A helical minibinder against the enamine deaminase RidA

A protein surface that mixes small nonpolar side chains with exposed charges poses two problems at once. A partner must cover the nonpolar groups closely, and it must compensate any polar group that it takes out of water. The site studied here, on the enamine deaminase RidA from Burkholderiales, is an alanine-rich helix bordered by loops bearing aromatic and charged residues.

The target sequence: MQIADFPLPFSRAPYSRVMFDEDWVFVSGTIGMDYTARKLAPTVQEQTRLMLANIASYLAAADARLEHIVNYTLIIDNAEHVGAVIDTLADELPCKPTGTAMIAGIAYPGAHVEMQVIARKPAVRS

The starting 65-residue minibinder: DDLDVKGMTPEDKKEFLEKALAATDKGIEEAKKKAKEEGWSSEKLFAVVRAFAERILKIRRKLKQ

Folding the sequences together gives this model.
């Protein structure tokens, strides 16, 4: 498995952002943060969109796309935010993977949504 | 907004946005090649690719409208 280095929200994070081989991509829990500027998007909807853009970037580093997601784990900080997150994903996620959604605390303060994904790469063999 | 589709027929809108998606995908491939050739940090590559990813999501929203 290969690792692509990306900015992490913690200075000594004990996890990789992305691990992949020729078939599979594993993306750690990702939030709606501009990791370069270290700034969360201001609303639940904007955090969900930025979270997806971040995930798409990580997948692209492993030659995968959002359409290739086969499984996700979705964490939402509060039940009152579920509608906004689910509606945004329904509009923006270009696939219908298997997954789990839960209400739980998110480790990064102010983050309302976090998603971990597994993707299957298209067959690209010479 | 270079993705303005106001006044287009559905057929013209679809063709325009699909061409924009293809151009954006090529932009990502070019950025990955340039990053390798020029030795970009992962942080720089991430920022560039994320900008293209945000554009892809914007194009997909317009295709659904």
């Amino acid at each position: 498995m290969q690792i692509a280095d990306f900015p992490l929200p913690f200075s000594r994070a004990p996890y990789s952002r992305v691990m992949f081989d020729e078939d599979w991509v594993f993306v750690s829990g990702t939030i709606g943060m501009d990791y370069t500027a270290r700034k969360l998007a201001p609303t639940v909807q904007e955090q969900t969109r930025l979270m997806l853009a971040n995930i798409a970037s990580y997948l692209a580093a492993a030659d995968a796309r959002l359409e290739h997601i086969v499984n996700y784990t979705l964490i939402i900080d509060n039940a009152e935010h579920v509608g906004a997150v689910i509606d945004t994903l329904a509009d923006e996620l270009p696939c219908k993977p298997t997954g789990t959604a839960m209400i739980a605390g998110i480790a990064y303060p102010g983050a309302h949504v976090e998603m971990q994904v597994i993707a299957r790469k298209p067959a690209v063999r010479s | 907004d270079d993705l303005d589709v106001k006044g287009m027929t559905p057929e013209d809108k679809k063709e325009f946005l699909e061409k924009a998606l293809a151009a954006t995908d090529k932009g990502i491939e070019e950025a990955k090649k340039k990053a390798k050739e020029e030795g970009w940090s992962s942080e720089k590559l991430f920022a560039v690719v994320r900008a293209f990813a945000e554009r892809i999501l914007k194009i997909r929203r317009k295709l659904k409208q």

The binder's second helix makes most of the contacts, and its first helix reaches the edge of the site. Each mutant is made from the running best and compared with it. All structures are computed, and every change in binding reflects a model's assessment of the interface, not a measurement.

The first mutation is K32->R, in the binder's first helix, where the lysine forms a salt bridge with target D63 and a hydrogen bond to the backbone of target A60. It is predicted to be neutral, and the starting design stays. Arginine rests against both residues without those polar bonds, and small gains elsewhere may offset the loss.

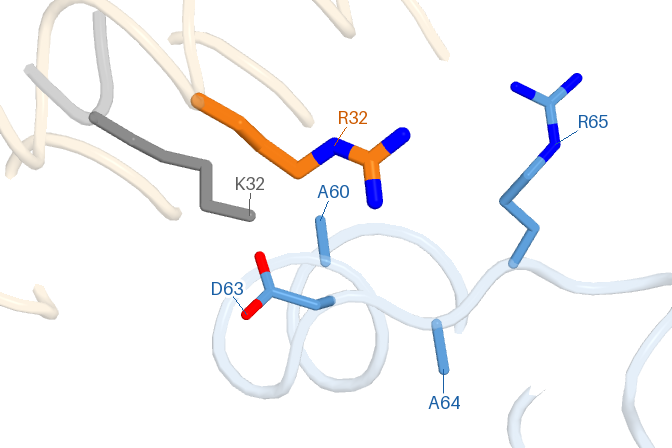
Binder K32->R near target A60, D63 and R65, with the old side chain gray, the new one orange and target residues blue. Each close-up shows one of several predicted models, with close polar atoms joined by dashes; a bond that most other predictions lack is treated as absent in the text.

F46->S and R50->S come together in the second helix. Binder F46 lies against target F6, Y35, N54, S57 and Y58, while binder R50 pairs with target D34 and covers A53. The modelled interaction gets weaker, and the mutant has no reliable placement. Two serines presumably leave much of this surface uncovered, though their effects cannot be separated.

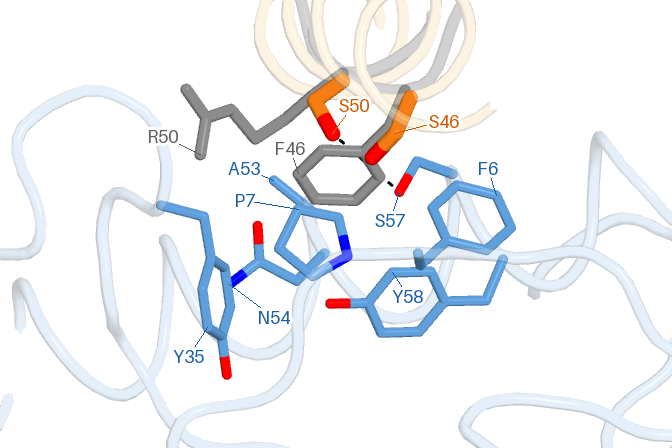
Binder F46->S and R50->S with target F6, Y35, A53, N54, S57 and Y58.

R61->E reverses a binder charge that pairs with target E92 but also sits near target R49. The mutant underperforms in silico, with an uncertain binding mode. Losing the salt bridge and facing E92 with another carboxylate probably costs more than relieving the repulsion from R49 gains.

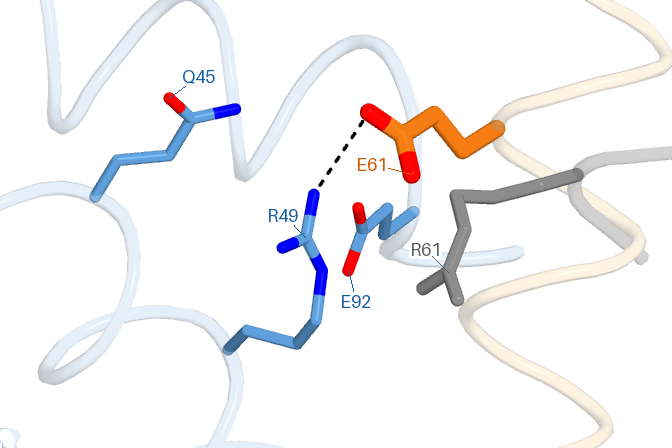
Binder R61->E beside target Q45, R49 and E92.

R60->Q changes the neighbouring binder arginine, which bridges to target E67 and lies on P94, close to the positive R65. This is predicted to be deleterious. No dependable complex emerges, perhaps because the shorter, neutral glutamine gives up both reach and charge.

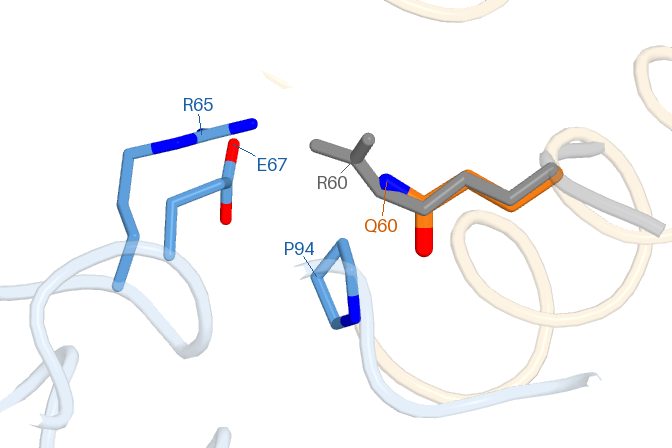
Binder R60->Q, overlaid on the earlier design's pose, with target R65, E67 and P94.

The next mutant combines V49->Y and K64->E. Binder V49 touches only target S57, and binder K64 hydrogen-bonds to the backbone of target A90 and D91. The modelled interaction gets much stronger, and this becomes the running best. The tyrosine extends across target S57, A60 and A61, while the glutamate has no lasting contact. Covering the alanines is a plausible benefit, but neither mutation is tested alone.

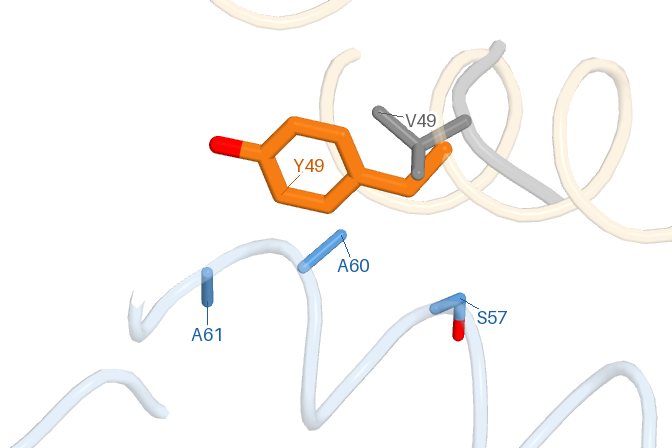
Binder V49->Y against target S57, A60 and A61.

R50->I and R61->K alter two binder arginines, paired with target D34 and E92 respectively. The mutant scores far below the running best and cannot be docked with confidence. Isoleucine cannot form a salt bridge, and lysine offers less reach and fewer hydrogen-bond donors than arginine, so either could contribute.

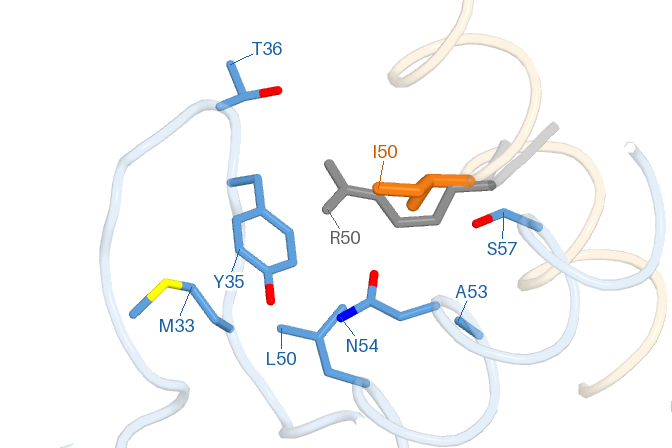
Binder R50->I, overlaid on the earlier design's pose, with target Y35, L50, A53 and N54.

E29->K reverses a charge in the binder's first helix that has no persistent target contact. It is predicted to be strongly deleterious. The lysine makes no steady contact either, yet binder I28 loses target A60, and binder F46 loses target S57 and Y58. The effect appears indirect, and the contacts do not reveal its cause.

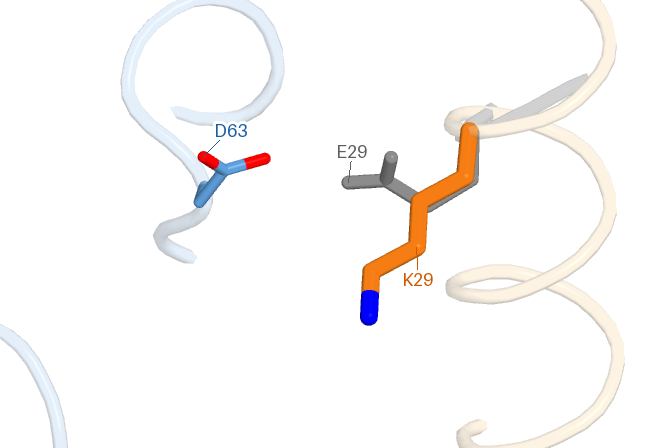
Binder E29->K with target D63.

K32->R is now made in the tyrosine-bearing design, where the binder lysine pairs with target D63, touches A61 and hydrogen-bonds to the backbones of both A60 and A61. This time the modelled interaction gets much weaker. Arginine keeps D63 and A60 but loses A61. That contact was absent at the start, which may explain why the same exchange was tolerated then.

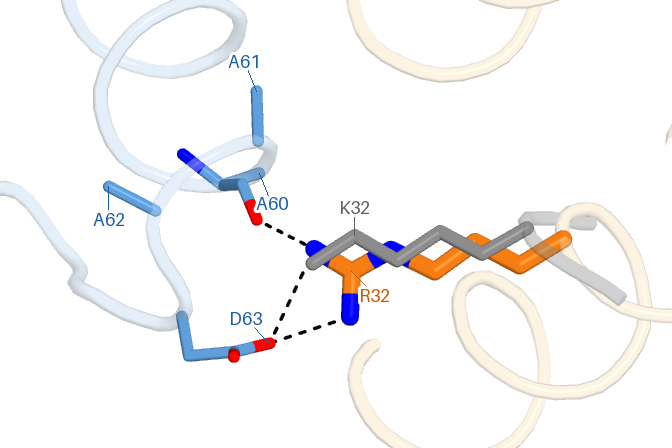
Binder K32->R beside target A60, A61 and D63.

F46->Q puts an amide in place of the binder ring that now touches target A4, F6, S57, Y58 and A61. The mutant outperforms in silico and becomes the running best. Glutamine lies against target F6, P7 and Y58 and adds hydrogen bonds to N54 and S57, while binder L45 and Y49 both gain contact with target F6. This aromatic-lined spot also holds polar groups, which an amide can satisfy and a phenyl ring cannot.

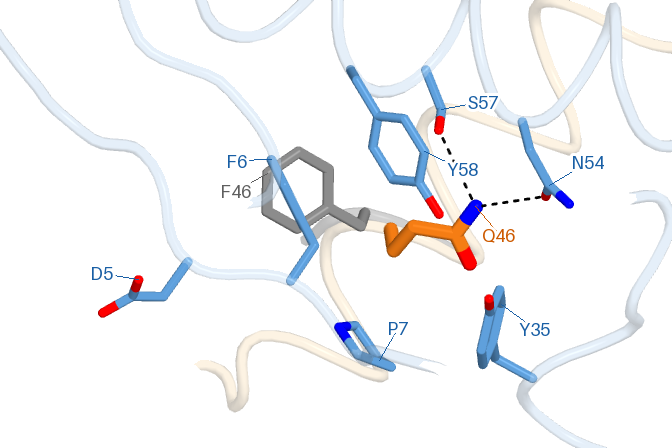
Binder F46->Q among target F6, P7, N54, S57 and Y58.

E43->I and R61->H change a binder glutamate resting on target P7 and the arginine paired with target E92. Together they are predicted to be highly deleterious. Isoleucine keeps the proline contact, but histidine only grazes E92. The lost salt bridge would fit the earlier result at position 61, although the isoleucine may share the cost.

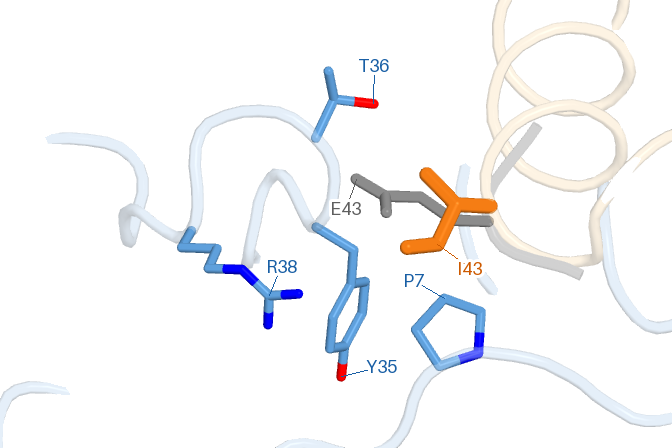
Binder E43->I near target P7, Y35 and R38.

Q46->Y exchanges the binder amide, bonded to target N54 and S57, for a ring with a hydroxyl. The result scores far below the running best. Tyrosine keeps the hydrogen bond to N54 but not to S57, and binder E43 and L45 lose their hold on target P7 and F6. A rigid ring with one polar tip apparently fits less well than a slim amide.

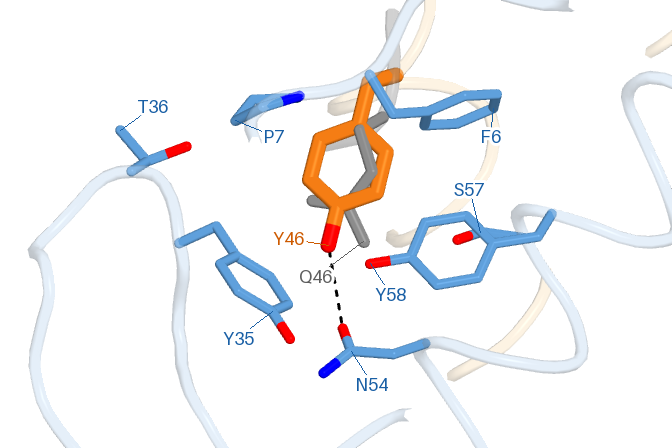
Binder Q46->Y among target F6, P7, N54, S57 and Y58.

R50->K keeps the charge of a binder residue that pairs with target D34 and lies across target L50 and A53. The modelled interaction gets far weaker, and the pose becomes uncertain. Charge alone seems insufficient, so the length and flat guanidinium group of arginine probably matter.

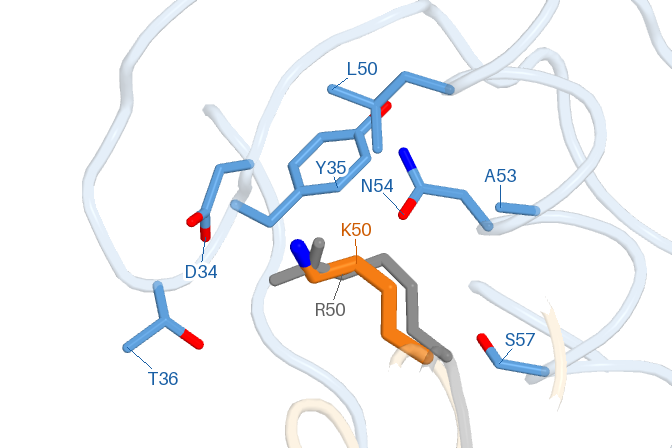
Binder R50->K with target D34, L50 and A53.

Y49->L shortens the binder side chain covering target F6, S57, A60 and A61. The mutant performs about equally in silico, and tyrosine is retained. Leucine touches only S57 and A61, suggesting that moderate nonpolar bulk suffices and the ring is dispensable.

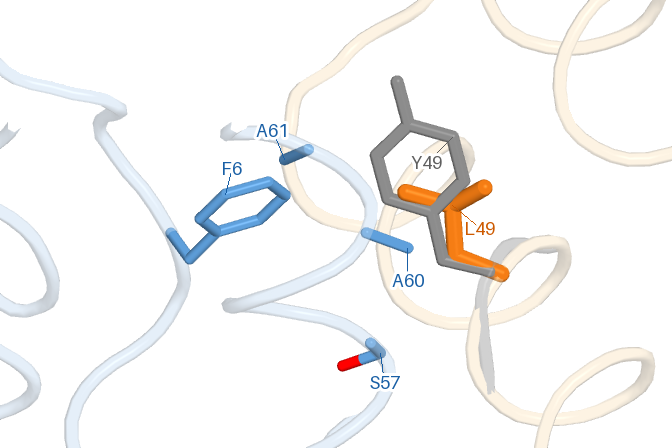
Binder Y49->L against target F6, S57, A60 and A61.

L57->M alters the binder leucine seated on target L52 and A53. It is predicted to be beneficial and is carried forward in the running best. Methionine keeps both contacts and adds target R49, probably because its longer, unbranched chain can reach farther along the helix.

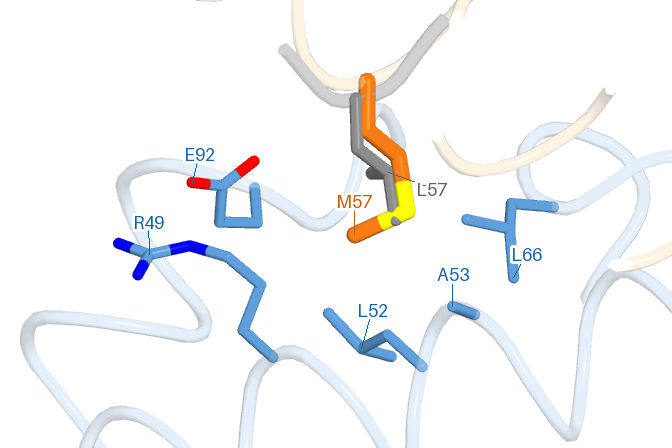
Binder L57->M against target R49, L52 and A53.

R50->W places a large aromatic group where the binder arginine meets target D34, L50 and A53. The mutant greatly underperforms in silico, with no trustworthy pose. The indole offers nonpolar surface but no charge for D34, and its bulk may be hard to accommodate.

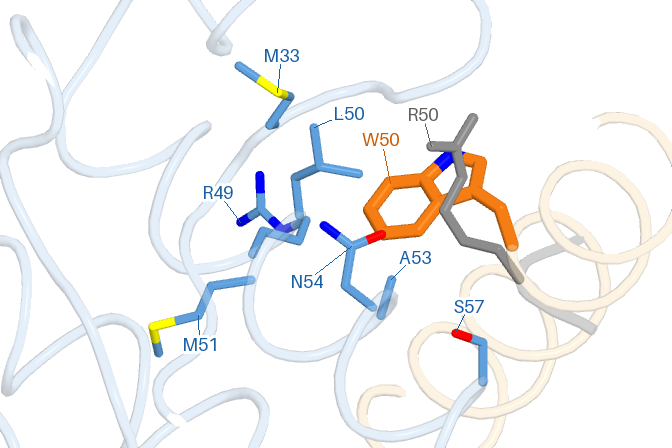
Binder R50->W, overlaid on the earlier design's pose, with target M33, L50, A53 and N54.

K32->V replaces the binder lysine that engages target D63 and the backbone of A60 and A61. The modelled interaction gets much weaker. Valine makes no sustained target contact, presumably being too short and having no side-chain donor for the carbonyls at the end of the target helix.

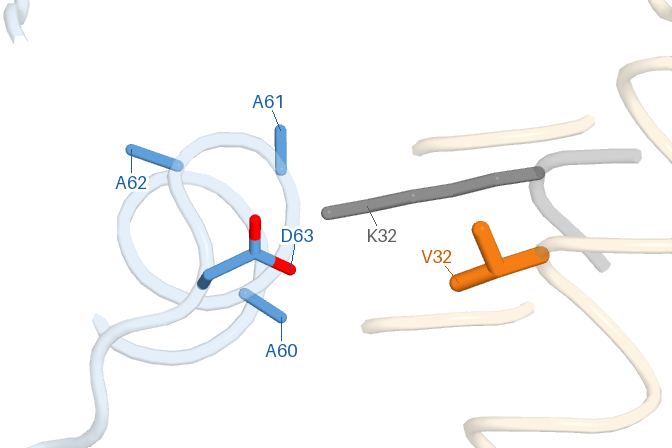
Binder K32->V near target A60, A61 and D63.

R50->Q substitutes a neutral amide for the binder arginine spanning target D34, L50 and A53. It scores far below the running best. Only the A53 contact survives. As with the other replacements here, the likely shortfall is that arginine alone both reaches the aspartate and covers the helix.

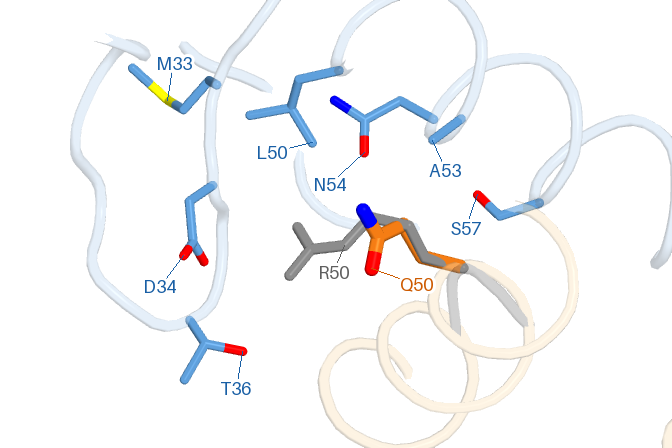
Binder R50->Q with target D34, L50 and A53.

S42->Q enlarges a binder serine that just brushes target D5, F6 and P7. The mutation is predicted to be deleterious. Glutamine settles against D5 and F6, but binder I28 loses target A60 and binder K32 loses target A61. Extra bulk at this edge may shift the binder away from more useful contacts.

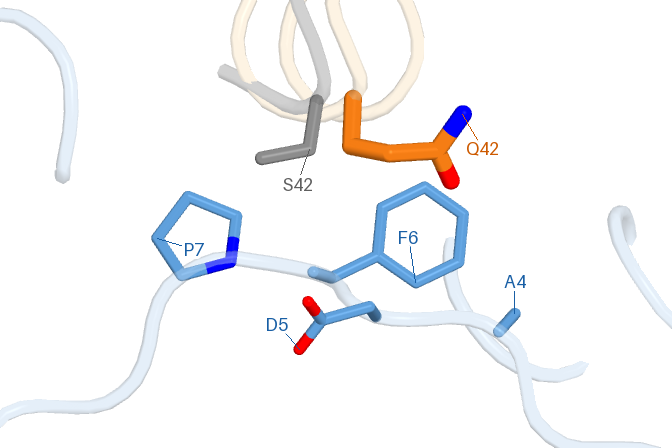
Binder S42->Q beside target D5, F6 and P7.

The best design overall carries F46->Q, V49->Y, L57->M and K64->E. It scores far above the starting design, and its predicted interface is a confident one.

Its sequence: DDLDVKGMTPEDKKEFLEKALAATDKGIEEAKKKAKEEGWSSEKLQAVYRAFAERIMKIRRKLEQ

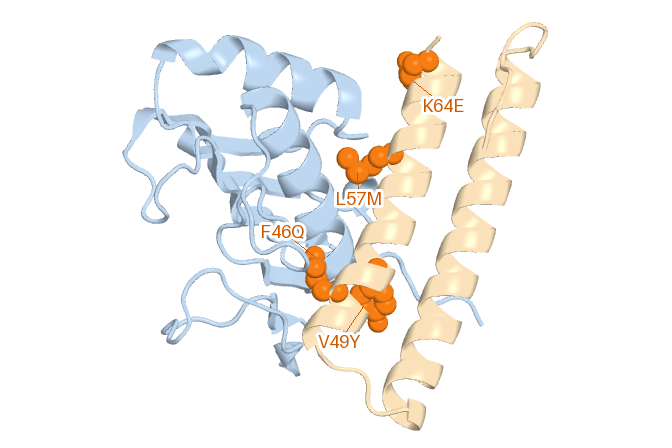
The final complex, with the target pale blue, the binder pale orange and side chains that differ from the start as orange spheres.

The predictions favor a binder that covers the target's alanine-rich helix while pairing with the acids around it. Binder position 46 does best with a slim amide that bonds to target N54 and S57. Position 49 accepts tyrosine or leucine over target S57 and A61, and position 57 prefers methionine to leucine against target R49, L52 and A53. Among the charged binder residues, the models favor arginine at 50 for target D34, arginine at 61 for target E92, and lysine at 32 for target D63 and the adjacent backbone. Arginine is also preferred to glutamine at 60, although it ends up touching only target P94.

The computed results argue against aromatic rings at binder position 46, any of the tested replacements for binder R50, glutamine in place of the small S42, and charge reversal at 29 or 61. Even exchanging lysine and arginine can be costly, which suggests that this site selects the geometry of a charged group as well as its sign.